The starting design is a 69-residue minibinder with four helices, set against the MPN domain of UPF0758 protein CA_C1241 from Clostridium acetobutylicum. Every structure and binding effect here is a computational prediction, with no experimental measurement behind it.

Target sequence: KITSPKEAANLVMEQLRSFNKEHLYVIMLNTKNIVIKISDVSVGSLNSSIVHPREVYVEPILKHAASIILCHNHPSGDPKPSNEDLNITKRLYECSKFIGIELLDHIIIGDGIYISLKEEGLL

Starting binder: DLEELARIQRTAPDPDAARREYVAFFRRKLGGLTGEEAEAVADYYIAMQEHIARHGRERLDEFFDRLEQ

The binder's first two helices gather around target F98, which touches binder D1, L2, L5, F25, F26 and K29. Binder L30, at the end of helix 2, and the loop after it meet target R54 through packing and backbone hydrogen bonds. From helix 3, V41, Y44 and M48 cover target I61, I99 and G100. On helix 4, F64 lies against target A65, A66 and I101, L67 meets target H64, and the acidic D61, D65 and E68 reach target N30 and T31.

## Mutant 1: V41I/F64L

V41I/F64L ranks far worse than the starting design, which stays the baseline. Binder V41 normally rests on target I61, and binder F64 on target A65, A66 and I101. Both replacements are hydrophobic, yet the mutant has no reliable docked position. Shape may matter here, though either mutation could be responsible.

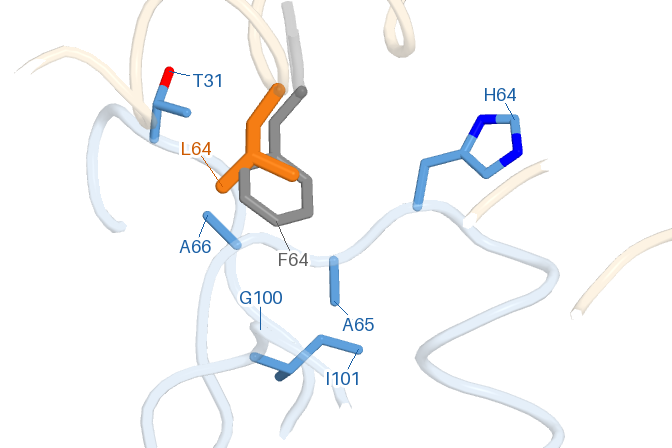
Binder F64L near target A65, A66 and I101, with the old side chain gray, the new one orange and target residues blue. Dashes in these pictures mark polar contacts in a single prediction; some don't hold up in repeat predictions, and the text doesn't count them.

## Mutant 2: L30Y/M48F/F64L

Computed binding goes down sharply with L30Y/M48F/F64L. In the baseline, binder L30 fits against target P53 and R54, and binder M48 against target I99 and G100. Rings could crowd both sites while the binder loses its ring at 64, but no dependable complex emerges to check this.

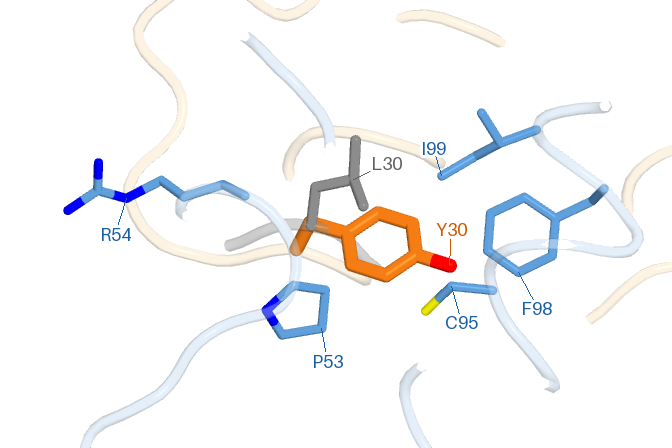
Binder L30Y, laid onto the baseline pose, near target P53, R54 and F98.

## Mutant 3: D65G/L67V

D65G/L67V scores below the baseline. Binder D65 hydrogen-bonds to target T31, which glycine only grazes, and the shorter valine at 67 loses steady contact with target H64. Binder M48 also leaves target I99, and binder F64 leaves target I101. Both new residues are poorer helix formers, so helix 4 may loosen.

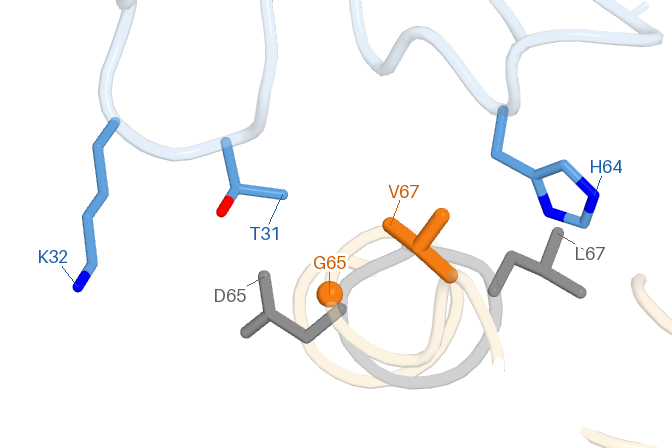
Binder D65G/L67V beside target T31, K32 and H64.

## Mutant 4: L30Y/G32Q/E68Q

Predicted affinity falls with L30Y/G32Q/E68Q. Binder Y30 still hydrogen-bonds to the backbone of target R54, but trades target P53 for V58. Binder Q32 loses glycine's backbone bond to target R54, and binder position 68 switches its hydrogen bond from target N30 to the H64 backbone. The whole binder shifts, gaining contacts with target L62 and C95 while its D1 and F25 leave target F98. That exchange may be the cost.

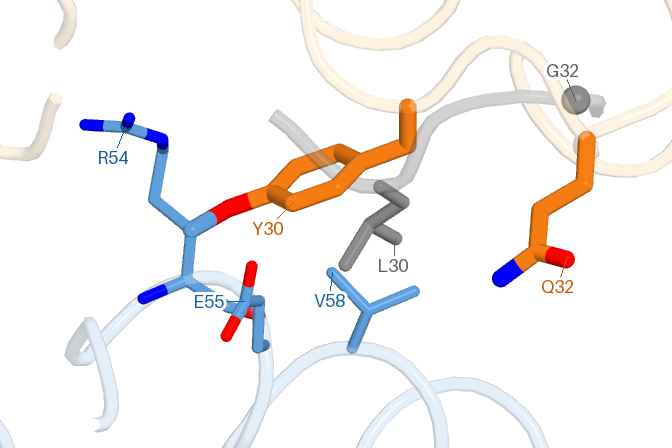
Binder L30Y/G32Q near target R54, E55 and V58, with the old binder laid onto the new pose.

## Mutant 5: L5Y/Y45W/F64L

L5Y/Y45W/F64L scores far below the baseline. Binder L5 touches target F98 and binder Y45 only brushes it; both grow larger, and the mutant cannot be placed with confidence. Crowding is possible, but F64L is the common thread with the earlier steep drops.

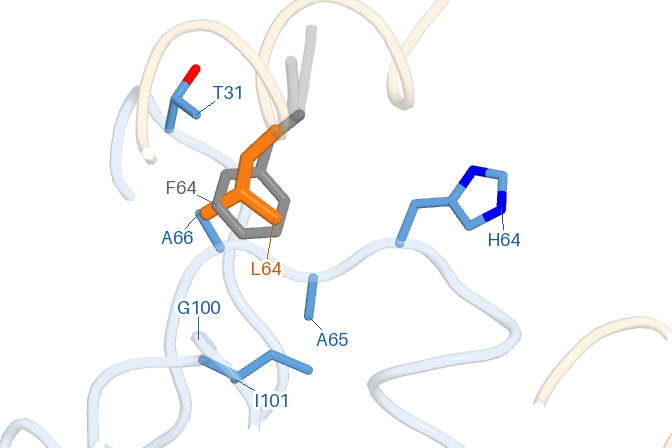
Binder F64L with target H64, A65, A66 and I101.

## Mutant 6: L2E/L33R/L67Y

With L2E/L33R/L67Y, predicted affinity falls steeply. The binder gives up leucines that lie against target K97 and F98 (L2), R54 (L33) and H64 (L67), and no convincing binding mode remains. Lost hydrophobic packing is a plausible cause, and the new arginine might also repel target R54.

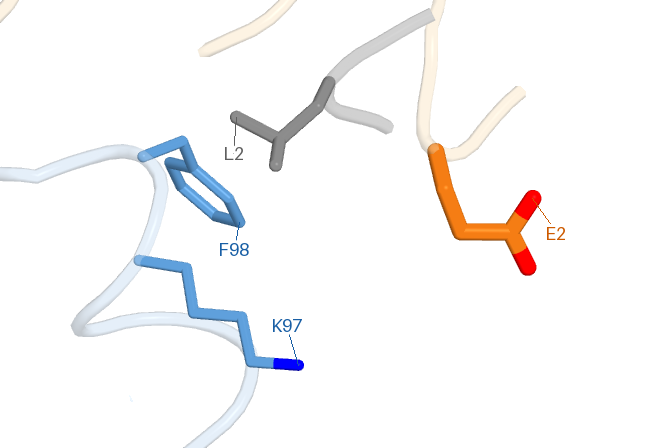
Binder L2E, laid onto the baseline pose, beside target K97 and F98.

## Mutant 7: E37R/L60P/L67K

E37R/L60P/L67K ranks worse than the baseline. Binder R37 packs against target V58, which the glutamate hardly reaches. However, binder P60 loses a faint touch on target G100, and binder K67 lets go of target H64. Binder L5 and F64 also slip off target F98 and I101, respectively. Proline lacks a backbone NH and may disturb helix 4.

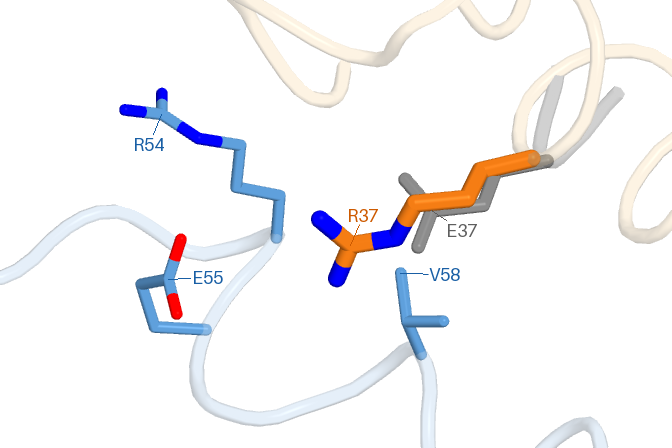
Binder E37R near target R54, E55 and V58.

## Mutant 8: Y44F/Y45R/F64L

Computed binding goes far down for Y44F/Y45R/F64L. Binder Y44 lies on target I61 and I99 and hydrogen-bonds to the I99 backbone. Phenylalanine removes its hydroxyl, while binder R45 adds charge near target F98. With no trustworthy pose and F64L present again, their effects cannot be separated.

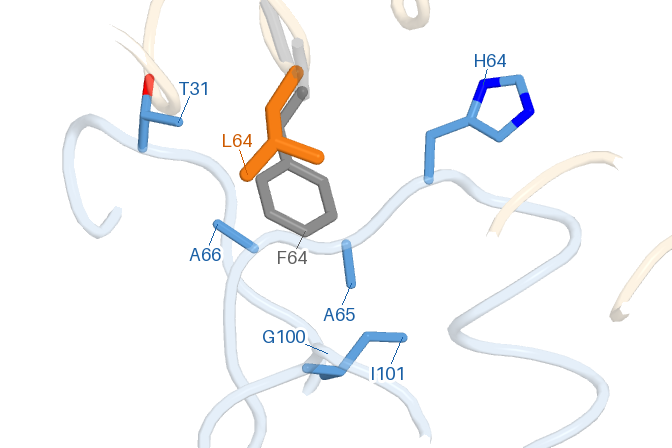
Binder F64L among target T31, A65, A66 and I101.

## Mutant 9: E37D/Y44E/E68D

E37D/Y44E/E68D ranks far below the baseline. The aspartates shorten binder side chains that skim target V58 and bond to target N30, and the docking becomes uncertain. Y44E is the likeliest culprit on chemical grounds, since it replaces a ring with a charge beside the hydrophobic target residues I61 and I99.

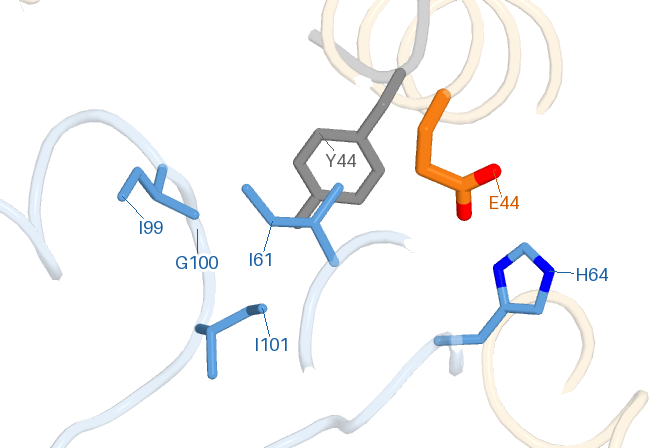
Binder Y44E beside target I61, I99 and G100.

## Mutant 10: K29I/M48W/L67Q

Predicted affinity falls for K29I/M48W/L67Q. Binder W48 keeps methionine's contacts with target I99 and G100, and binder Q67 still meets target H64. But binder I29 loses lysine's contact with target F98, as binder D1 and F25 lose theirs. Thinner cover around that ring may outweigh a new contact between binder F64 and target T31.

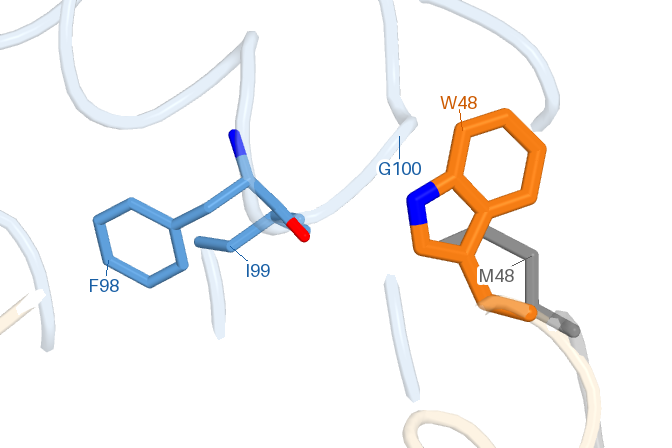
Binder M48W next to target F98, I99 and G100.

## Mutant 11: L30R/F64L/L67T

L30R/F64L/L67T scores far below the baseline. An arginine replaces the binder leucine that lies against positively charged target R54, and helix 4 has smaller side chains to offer target H64, A65 and A66. Repulsion and lost packing could both contribute, though the modelled complex is too uncertain to tell.

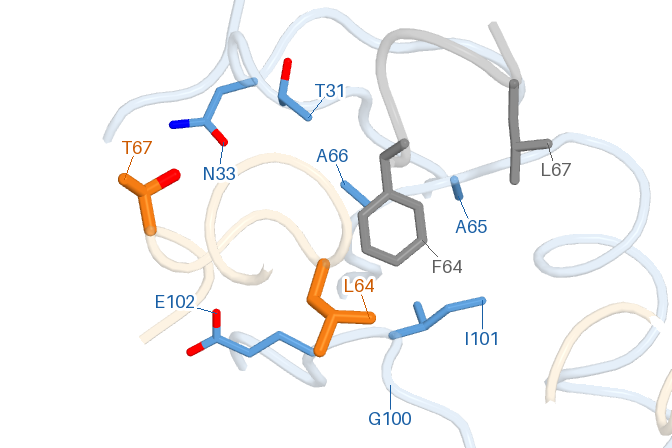
Binder F64L/L67T, laid onto the baseline pose, near target T31, A65, A66 and I101.

## Mutant 12: F64I/D65N

Computed binding goes down heavily with F64I/D65N. Asparagine could in principle keep binder D65's hydrogen bond to target T31, but the mutant finds no reliable seat. Suspicion falls on binder position 64, where isoleucine, like leucine, may be a poor substitute for a flat ring against target A65 and A66.

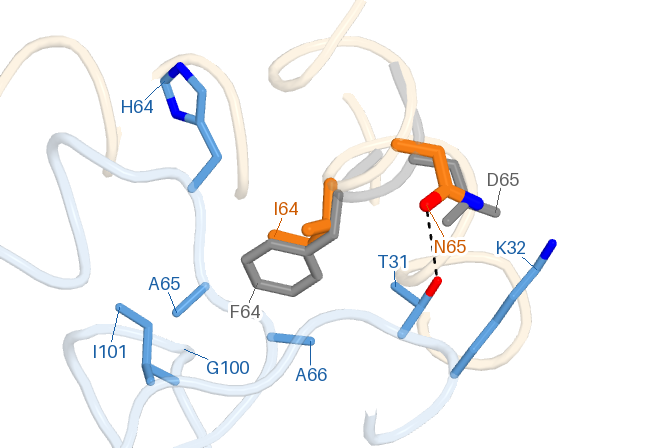
Binder F64I/D65N with target T31, A65, A66 and I101.

## Mutant 13: G32P/R57P/E68Q

G32P/R57P/E68Q ranks better and becomes the baseline. Binder P32 keeps glycine's backbone hydrogen bond to target R54 and adds packing against it, although binder L30 leaves target P53. Binder Q68 exchanges glutamate's bond to target N30 for bonds to the backbone of target K63 and H64.

Binder position 57 has no lasting target contact before or after, though both prolines may stiffen their loops. E68Q also appears in the lower-ranking mutant 4, so the credit belongs to the combination.

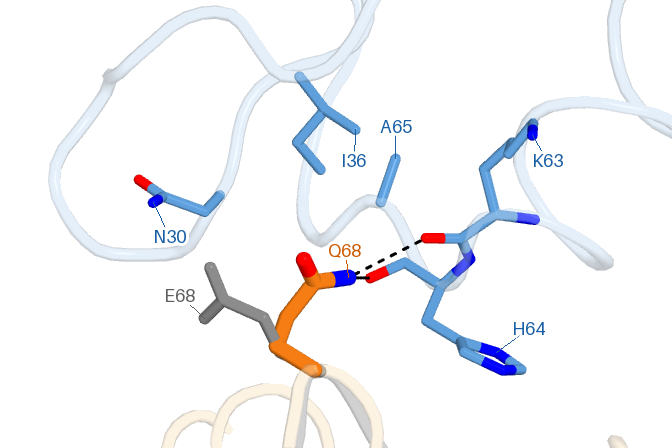
Binder E68Q near target N30, K63 and H64.

## Mutant 14: A42V/Y45H/M48R

Predicted affinity rises with A42V/Y45H/M48R, and all three carry forward. Like methionine, binder R48 lies against target G100, but it also hydrogen-bonds to the backbone of target F98 and I99. These residues end a helix, where free carbonyls tend to suit arginine.

Binder V42 and H45 make no steady contact with the target, so any contribution is probably indirect. Binder L30 gains target P53 and I99, while binder L5 loses target F98 and binder F64 loses target I101.

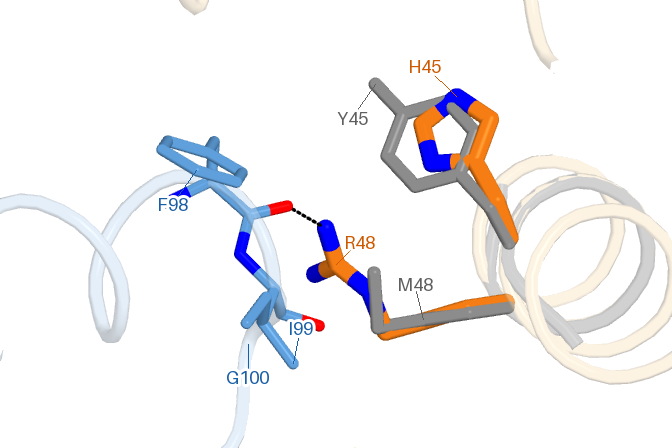
Binder M48R/Y45H beside target F98, I99 and G100.

## Mutant 15: F25M/E37D/F64V

F25M/E37D/F64V ranks far worse than the new baseline. The binder loses rings that meet target F98 (F25) and target A65 and A66 (F64), and shortens E37, which now rests on target V58. No credible pose results, as with the other aliphatic replacements of binder F64.

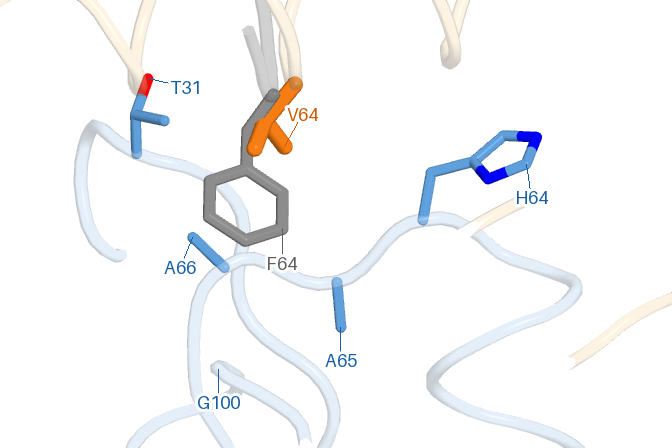
Binder F64V near target H64, A65 and A66.

## Mutant 16: F25L/L30Q/D61S

For F25L/L30Q/D61S, computed binding goes down sharply. Baseline L30 nestles among target P53, R54, F98 and I99, a largely nonpolar setting that probably suits glutamine poorly. The other mutations shrink binder side chains facing target F98 and T31, and the uncertain docking leaves the blame unresolved.

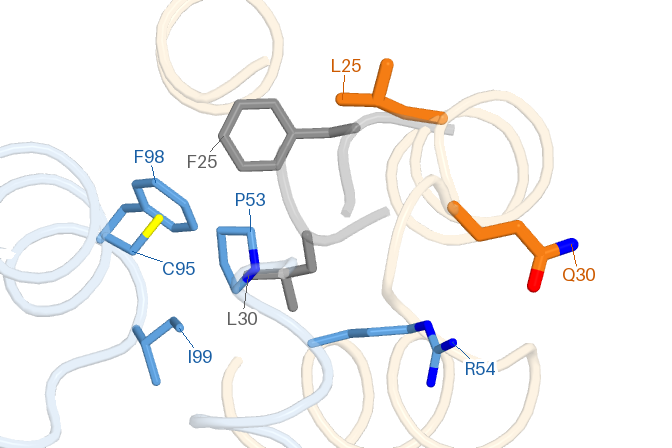
Binder L30Q/F25L, laid onto the baseline pose, near target P53, R54, F98 and I99.

## Mutant 17: K29E/L60I

K29E/L60I scores above the baseline and replaces it. Binder E29 lies against target F98 as lysine does, neither residue at binder position 60 holds a target contact, and binder D1 leaves target F98. The contacts do not explain the gain.

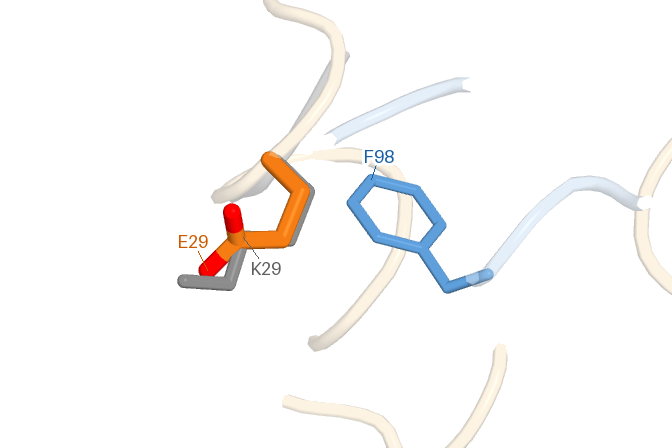
Binder K29E beside target F98.

## Mutant 18: F25I/V41N

Predicted affinity falls a long way with F25I/V41N. Binder I25 still touches target F98, but polar N41 scarcely reaches target I61, valine's hydrophobic partner. Binder L30 also loses target F98, and binder P32 stops packing against target H52 and R54. One or both mutations seem to loosen the fit beyond their own sites.

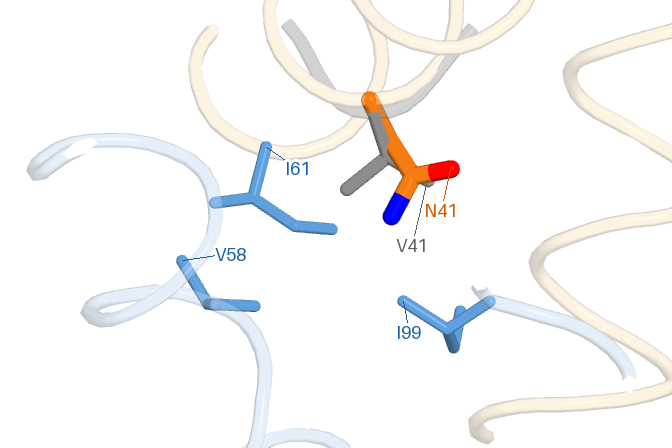
Binder V41N near target V58, I61 and I99.

## What this target wants

The best design is mutant 17, which ranks far better than the start and carries K29E/G32P/A42V/Y45H/M48R/R57P/L60I/E68Q.

Final binder: DLEELARIQRTAPDPDAARREYVAFFRRELGPLTGEEAEAVVDYHIARQEHIARHGPERIDEFFDRLQQ

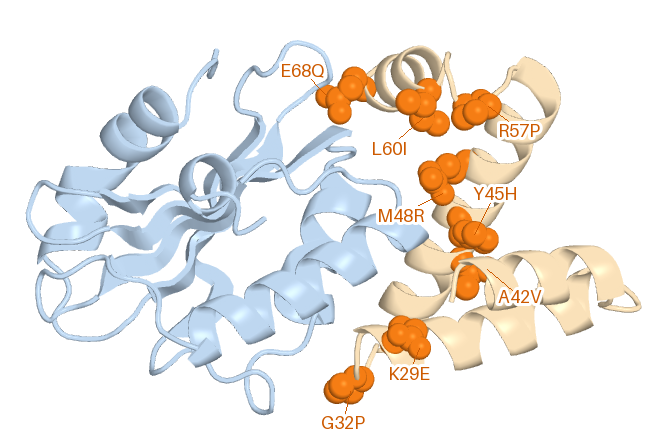
The final complex, with the target pale blue, the binder pale orange and side chains that differ from the start as orange spheres.

The predictions favor keeping the hydrophobic center of this confidently modelled interface. Binder L2, F25, F26 and L30 surround target F98, binder V41 and Y44 cover target I61, and Y44 also bonds to the target I99 backbone. On helix 4, they favor phenylalanine at 64 against target A65 and A66, and leucine at 67 against target H64. Every mutant lacking binder F64 ranks far worse, although none changes it alone.

Around that center, the favored residues complement target R54 and the target's backbone. Binder P32 packs against target R54 and bonds to it, binder E37 forms a salt bridge with it, and binder Q68 bonds to the backbone of target K63 and H64. Arginine is favored at binder position 48, though in the final model it retains only its packing on target G100. Each new residue arrives in a group, so individual contributions remain uncertain.

The predictions argue against smaller aliphatic residues at binder position 64, bulky or polar replacements for L30, a polar residue at 41, a charge at 44, and glycine or proline within helix 4. They favor preserving the close nonpolar fit while refining the loops and polar contacts around it.